# Side-chain swaps in a minibinder against an IS66 Orf2-like protein

The target is an IS66 Orf2-like protein from Succinivibrionaceae, and the binder is an 89-residue minibinder.

Target sequence: MNIDFTKGNITLVIAPFDMRSGYGSLSAIAHEYLNIDVDKGGHWIVFISRSREVAKVIGHDEHGSILITRRLDKGRYQQLLSSATGKATRQLTPELLMQYLNGACIDVKRTHIYKIS

Starting binder: MTIEELKAEFRRIVRAARRRLPARRARRYEPIPEGDESLQDFIVNAASIVYYSGDGDEPEEPLSAEERRLKRRMRRVLRKLVRRNRALQ

Folding the sequences together gives this model.
């Protein structure tokens, strides 16, 4: 089985959710609160536990529903702070998703120096 | 109630949970930041609070009567916010 994350949008949910949930519960959460129908395909959604030791990714491809569960053996998934704006989700590229799921810190910011003349 | 009044009521209930519950339980009720967040963002953050039963590494612990009451109130307000959000779609 080869999962192709380039087919669709990838949404990381920053706020934690209960990792005892399976595909059905997580897809219902996506539908009710993210307004995303995962069953129609074209969307990947990443949920993280509060301890940040477990990640679950849900999606739907041409063959069916997909649930990926990854528990890191060491360390925790990077906490992506929503900042003071209260943003609840972040869009990821496939490359950033793979880095994140491998336990790496995602370099989502480039330092840009604002010069005050 | 307006959307902003519903958000304010939800935040008030979260603050009540933080004040009234034992510290171990209270820290699970993190305030939703005030800012220019969309209604969608607020709803997702609120759902995280309402539907969180515990850390995945800990055994499930029964809720006290007070915590159950507070979650019921939160869920009620969240449901109203979701209905309002769908009406805007």
């Amino acid at each position: 089985m080869n999962i192709d994350f380039t087919k669709g949008n990838i949404t990381l949910v920053i706020a934690p959710f209960d990792m005892r949930s399976g595909y059905g519960s997580l897809s219902a959460i996506a539908h009710e609160y993210l307004n995303i129908d995962v069953d129609k395909g074209g969307h990947w959604i990443v949920f993280i536990s509060r301890s940040r030791e477990v990640a679950k990714v849900i999606g739907h491809d041409e063959h069916g529903s997909i649930l990926i569960t990854r528990r890191l053996d060491k360390g925790r998934y990077q906490q992506l702070l929503s900042s003071a704006t209260g943003k609840a989700t972040r869009q990821l590229t496939p490359e950033l998703l793979m880095q994140y799921l491998n336990g790496a810190c995602i370099d989502v910011k480039r330092t840009h120096i604002y010069k005050i003349s | 109630m307006t959307i902003e009044e519903l958000k304010a009521e939800f935040r008030r209930i979260v603050r009540a949970a933080r004040r009234r519950l034992p510290a171990r339980r209270a820290r699970r009720y993190e305030p939703i930041p005030e800012g220019d967040e969309s209604l969608q963002d607020f709803i997702v953050n609120a759902a995280s609070i309402v539907y969180y039963s515990g850390d995945g590494d800990e055994p499930e612990e029964p809720l006290s009567a007070e915590e159950r009451r507070l979650k019921r109130r939160m869920r009620r307000v969240l449901r109203k916010l979701v209905r309002r959000n769908r009406a805007l779609q």

The site combines helix, strand and loop. It includes nonpolar and aromatic residues (target A15, F17, Y33 and L34), charged residues (target D18, R20, R50 and R71), and a loop with accessible backbone (target T85 to A88). The starting binder meets it with helix 3, the flanking loops, and parts of helices 2 and 4.

All structures and binding outcomes here are computed predictions, not measurements. Each variant is built on the current lead, the best design so far, beginning with the starting binder. Residues belong to the binder unless marked as the target's.

## 1. V44G + N45S

How would you characterise the predicted binding outcome of V44G + N45S?

Binding is predicted to be greatly impaired, so the starting binder remains the current lead. In helix 3, V44 rests against target Y33, L34 and A88, while N45 hydrogen-bonds to the backbone of target G86. The variant cannot be placed reliably on the target. Glycine removes a nonpolar side chain and serine shortens a polar one, so either could be responsible.

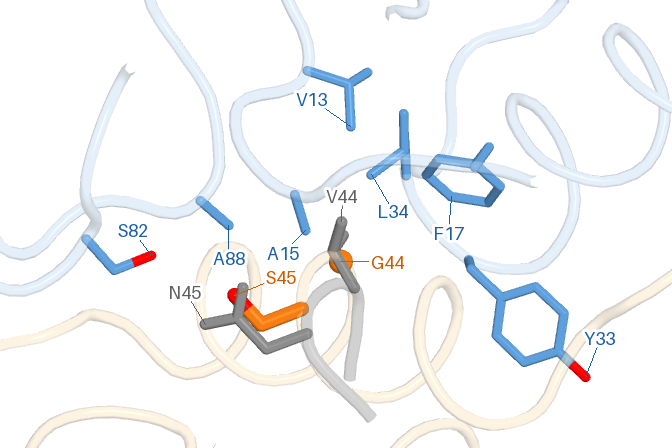
V44G + N45S near target Y33, L34 and A88, with old side chains gray, new ones orange and target residues blue. Throughout, dashed lines are the polar contacts of just the one model drawn; the discussion ignores those that don't recur across predictions.

## 2. D55E + R86V

Can you say whether D55E + R86V raises predicted binding?

It doesn't; modelled binding is about flat, and neither swap is kept. Loop residue 55 lies against target R50 with either acidic side chain. In helix 4, valine gives up the salt bridge from R86 to target E32, and elsewhere E30 loses its bridge to target R50. Neither bridge seems essential.

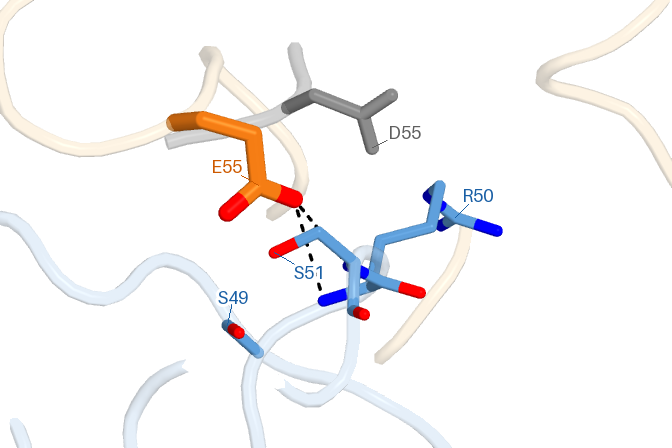
D55E beside target S49, R50 and S51.

## 3. P33G + Y52F

What is the expected binding outcome of P33G + Y52F?

Binding is expected to be roughly unchanged, and the current lead stays. Both positions lie in loops. P33 sits against target G86, whereas glycine only grazes target S83. Y52 leans on target R50, whereas phenylalanine, lacking the hydroxyl, just brushes target D18. The original contacts appear to contribute little in this design.

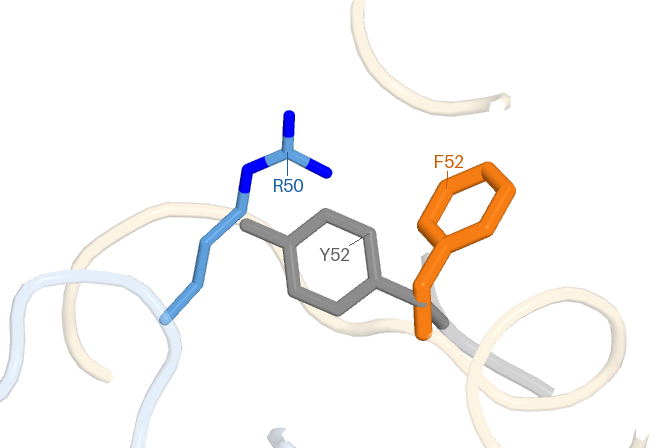
Y52F with target R50.

## 4. E37D + V82G

Compared with the current lead, does E37D + V82G improve predicted binding?

No, predicted binding declines, and the pair is dropped. Loop residue 37 still touches target G86 but loses its backbone-to-backbone hydrogen bond with target T85. In helix 4, glycine removes the contact between V82 and target Y33, and it may also loosen the helix. Either swap could account for the decline.

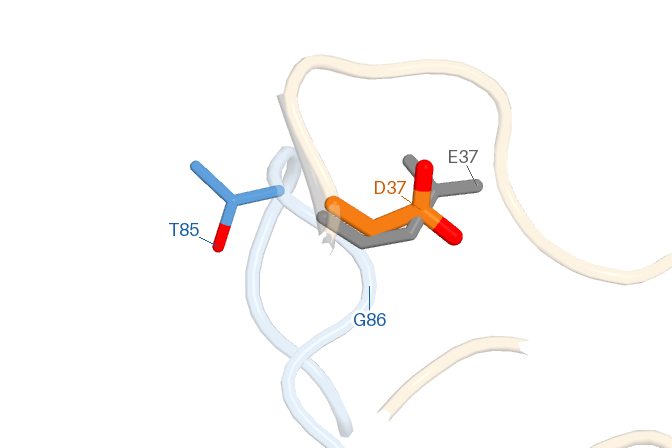
E37D next to target T85 and G86.

## 5. R27W + V44Q

How would you describe the modelled binding outcome of R27W + V44Q?

Modelled binding is severely impaired, and both swaps are discarded. R27, in helix 2, has no consistent target partner, while V44 meets target Y33, L34 and A88. No dependable bound arrangement emerges for the variant. Polar glutamine in a nonpolar patch is a plausible cause, consistent with variant 1, though neither variant isolates position 44.

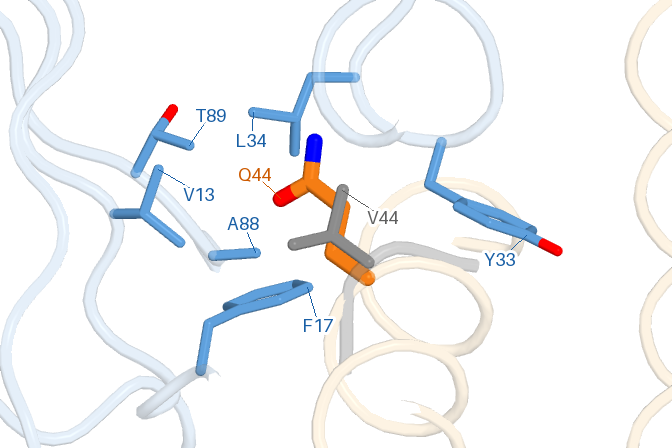
V44Q among target V13, F17, Y33, L34 and A88.

## 6. A47Y

Does A47Y raise predicted binding?

It doesn't; it lowers predicted binding, so alanine stays. A47, in helix 3, fits against target F17 and Y33. Tyrosine keeps both and reaches target I29, but neighbouring S48 loses touch with target A15 and F17. The large ring probably displaces the helix, at a cost that the added contacts do not repay.

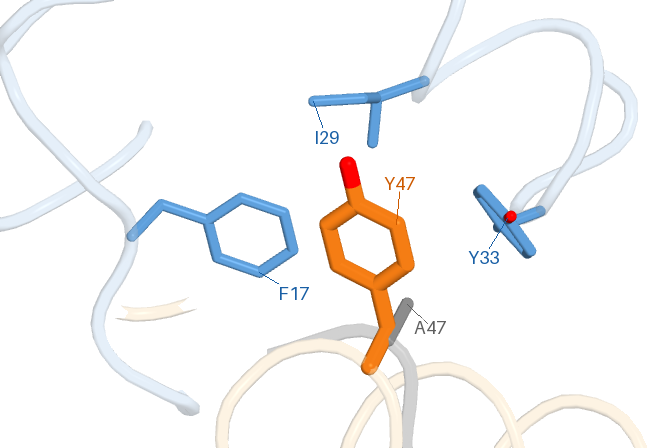
A47Y with target F17, I29 and Y33.

## 7. E30R

What binding outcome is expected from E30R?

Improved binding is expected, and this variant becomes the current lead. Loop residue E30 forms a salt bridge with target R50; arginine instead lies against target L81, and P33 gains contact with target T85. Arginine has a long nonpolar stem as well as a charge, and that stem may help seat the loop better than the salt bridge does.

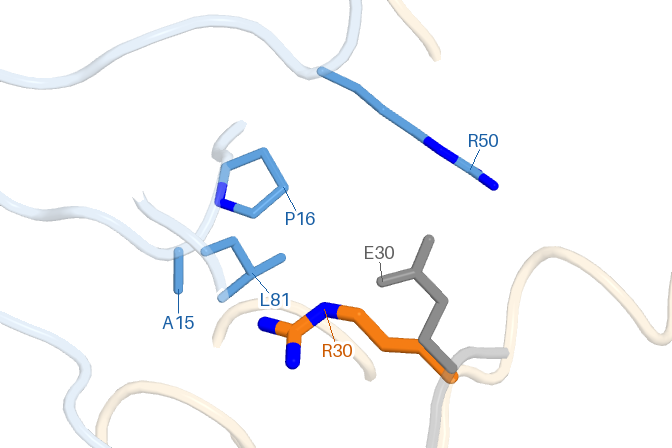
E30R with target A15, P16, R50 and L81.

## 8. Y51H + G56E

Against the current lead, does the Y51H + G56E version have better predicted binding?

Yes, predicted binding improves, and both swaps join E30R. In helix 3, histidine preserves the hydrogen bond and close contact that Y51 makes with target Y33. Loop residue G56 only skims target R20, whereas glutamate lies against target V54 and forms a salt bridge with target R71. The backbone of D55 also gains a hydrogen bond to target R20. The new contacts suggest a role for E56, but the swaps are not tested apart.

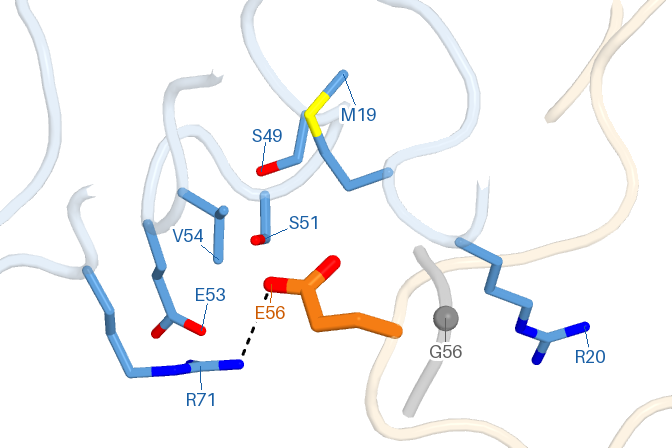
G56E amid target R20, V54 and R71.

## 9. R28Y + G54R

How would you characterise the computed binding outcome of R28Y + G54R?

Computed binding improves, and the current lead takes on both swaps. In helix 2, tyrosine settles against target R50, which R28 hardly reaches. Loop residue 54 goes from glancing contact with target D18 and R20 to lying along that arginine, despite their like charges.

Nearby, Y52 gains a hydrogen bond to the backbone of target R50, D55 a salt bridge to its side chain, and E56 a hydrogen bond to target S49. The S53 side chain loses its bond to target D18, and D57 its bridge to target R71. A closer fit around target R50 may explain the gain, though neither swap can be credited alone.

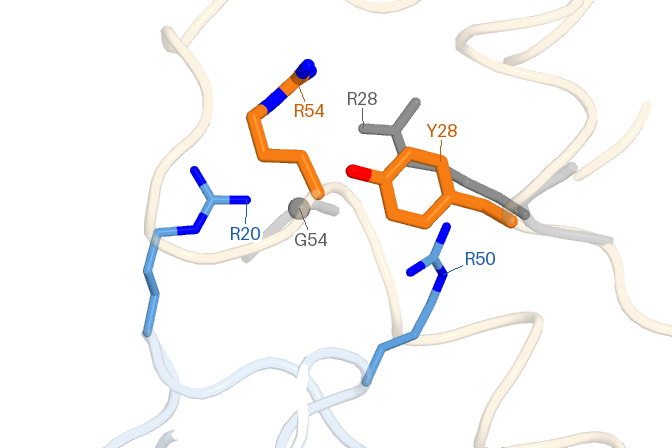
R28Y + G54R with target R20 and R50.

## 10. R27S

Can you say whether R27S raises modelled binding?

It doesn't; modelled binding is essentially level, so R27 stays. In the current lead, this helix 2 arginine sits near the positive charge of target R50. Serine removes that pairing and hydrogen-bonds to target R50 through both backbone and side chain. The contacts look more favorable and do not explain the flat result.

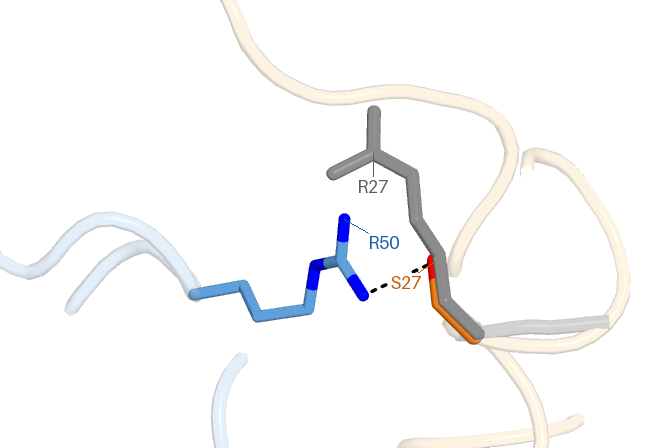
R27S beside target R50.

## 11. R27K + D41N

What is the expected binding outcome of R27K + D41N?

Little change in binding is expected, and the pair is not carried forward. Lysine touches target R50 and keeps a like charge beside it. In helix 3, D41 contacts target G86, K87 and A88 and hydrogen-bonds to the backbone of the last. Asparagine has less contact with this loop but retains the bond, suggesting that the bond matters more than the charge.

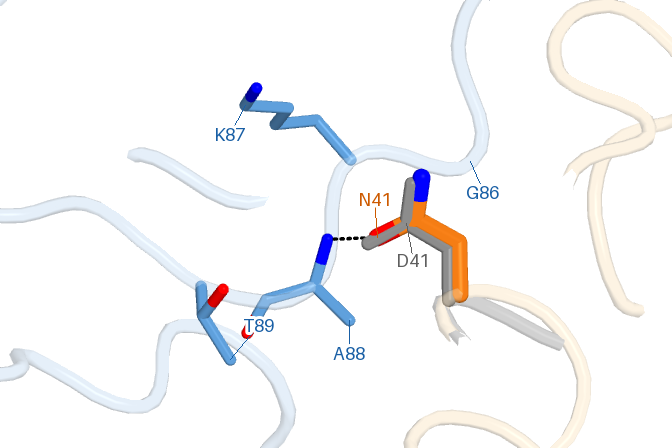
D41N along target G86, K87, A88 and T89.

## 12. R27D + V44L

Compared with the current lead, is the R27D + V44L version predicted to bind better?

No, predicted binding is on a par, and the current lead stands. Aspartate replaces the like-charge pairing at target R50 with a salt bridge. Leucine keeps valine's contacts with target L34 and A88 and extends to target V13 and F17. Set beside the glycine and glutamine variants, this suggests that position 44 needs a nonpolar side chain but has some room to spare.

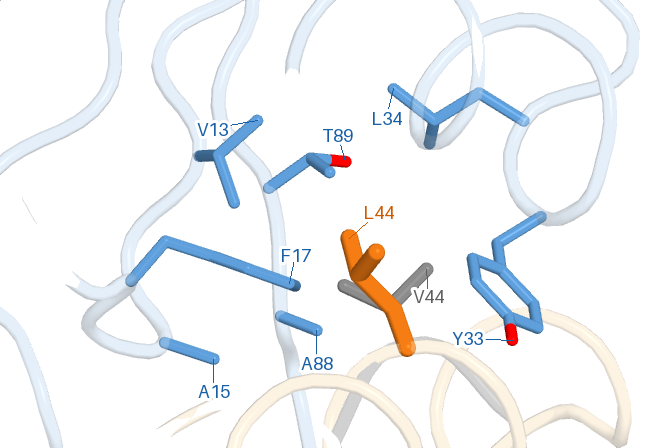
V44L among target V13, F17, L34 and A88.

## 13. Y28D + D41T

How would you describe the predicted binding outcome of Y28D + D41T?

Predicted binding is sharply impaired, and neither swap is kept. Aspartate at 28 makes only faint contact with target R50, where tyrosine offers a broad ring. Threonine at 41 stays against target G86, K87 and A88 but lacks the backbone hydrogen bond, and P33 parts from target T85 and G86. Losing the ring, the bond or both may be the cause.

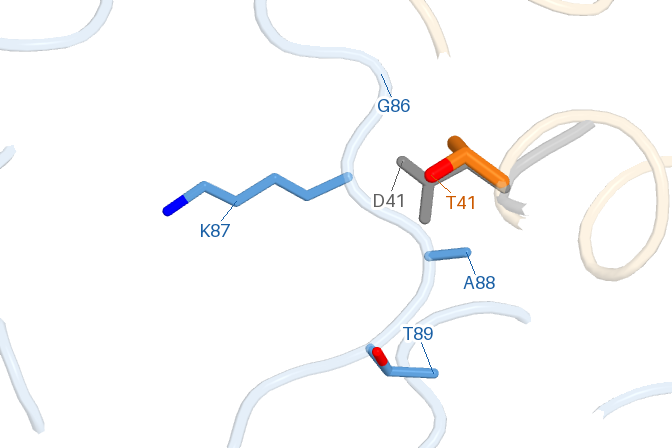
D41T along target G86, K87, A88 and T89.

## 14. S48R

Does S48R raise computed binding?

It doesn't; it lowers computed binding greatly, so serine stays. S48, in helix 3, nestles against target A15 and F17 and hydrogen-bonds to the backbone of target P16. Arginine touches these residues but loses the bond. R30 also leaves target L81, and the S53 backbone loses its bond to target D18. The long side chain probably crowds a tight spot and disturbs the wider interface.

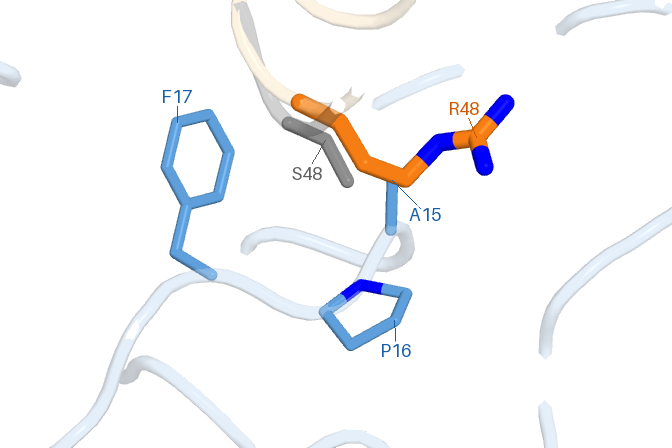
S48R with target A15, P16 and F17.

## 15. E60W + L78Y

What binding outcome is expected from E60W + L78Y?

Diminished binding is expected, and the pair is set aside. Tryptophan at loop position 60 forfeits the salt bridge to target R20 and finds no lasting partner, while R54 also loses contact with that arginine. In helix 4, tyrosine keeps leucine's contact with target Y33 and adds a hydrogen bond. The losses around target R20 are the likelier cause, although the bulkier Y78 could contribute.

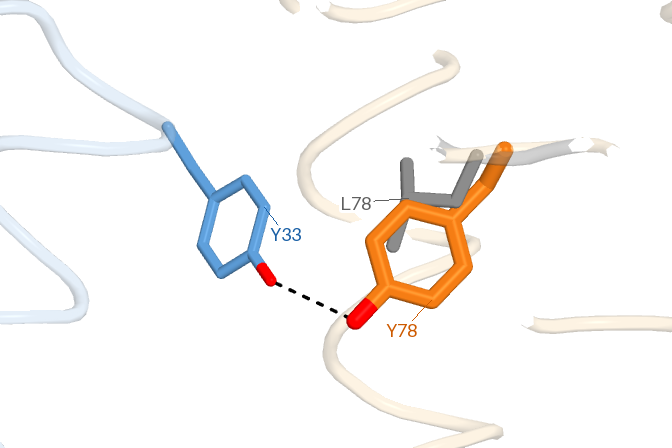
L78Y beside target Y33.

## 16. Y28F + Y52N

Relative to the current lead, does Y28F + Y52N improve modelled binding?

No, modelled binding is comparable, and both tyrosines stay. Phenylalanine at 28 still rests on target R50, so the hydroxyl seems dispensable. Y52 spans target P16, F17, D18 and R50, bonding to the backbone of the last. Asparagine touches target F17 and bonds to the backbone of target P16 instead. New contacts from H51 to target F17 and D18 may offset the missing ring.

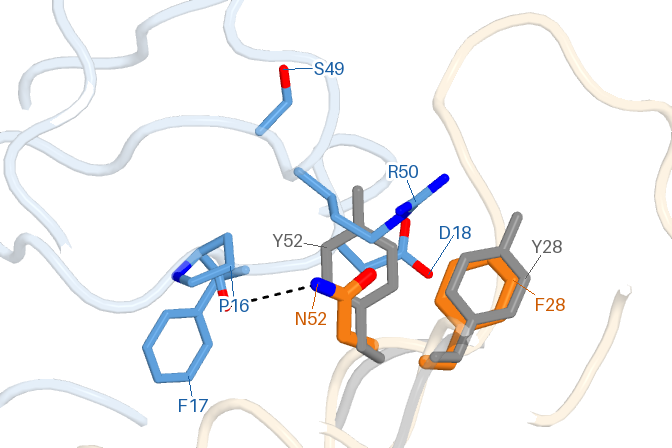
Y28F + Y52N with target P16, F17, D18 and R50.

## 17. A47L + R54D

How would you characterise the predicted binding outcome of A47L + R54D?

Predicted binding is heavily impaired, and the current lead is retained. Like tyrosine in variant 6, leucine at 47 adds target I29 to alanine's contacts with target F17 and Y33. This time H51 loses its hold on target Y33, again suggesting crowding. Aspartate at 54 loses arginine's contact with target R20 and forms no salt bridge, despite its complementary charge. Both swaps may share in the drop.

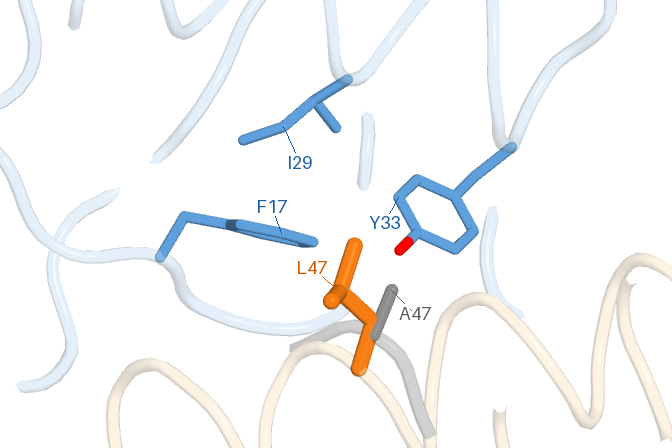
A47L with target F17, I29 and Y33.

## The final design

The best design overall is variant 9, which carries E30R + Y51H + G56E + R28Y + G54R. It is predicted to bind far better than the starting binder, and its interface is modelled with confidence.

Final binder: MTIEELKAEFRRIVRAARRRLPARRARYYRPIPEGDESLQDFIVNAASIVHYSRDEDEPEEPLSAEERRLKRRMRRVLRKLVRRNRALQ

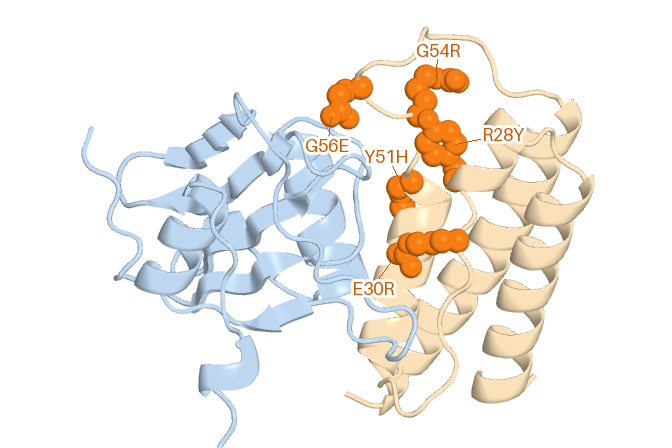
The whole final complex, with the target pale blue, the binder pale orange and side chains that differ from the start as orange spheres.

## What this target wants from a binder

The predictions favor a close-fitting helix 3 at the centre of the interface. That means a nonpolar valine or leucine at 44 against target L34 and A88, and small residues at 47 and 48, alanine and serine, beside target F17. Position 41 suits aspartate or asparagine, which can bond to the backbone of target A88. Histidine at 51 bonds to target Y33, which is also met by nonpolar I43, L78 and V82.

Around this core, the predictions favor arginine at 30 against target L81. They also favor an aromatic ring at 28 on target R50, glutamate at 56 near target S49 and V54, and R54 and E60 at target R20, although this evidence comes from paired swaps. Positions 27, 52, 55 and 86 appear more tolerant.

The predictions argue against bulk at 47 or 48 and, less directly, against glycine or glutamine at 44 and the joint loss of the ring at 28 and the bond at 41. Charge matching alone is a poor guide here, and an added contact seems worth little if it unseats the residues around it.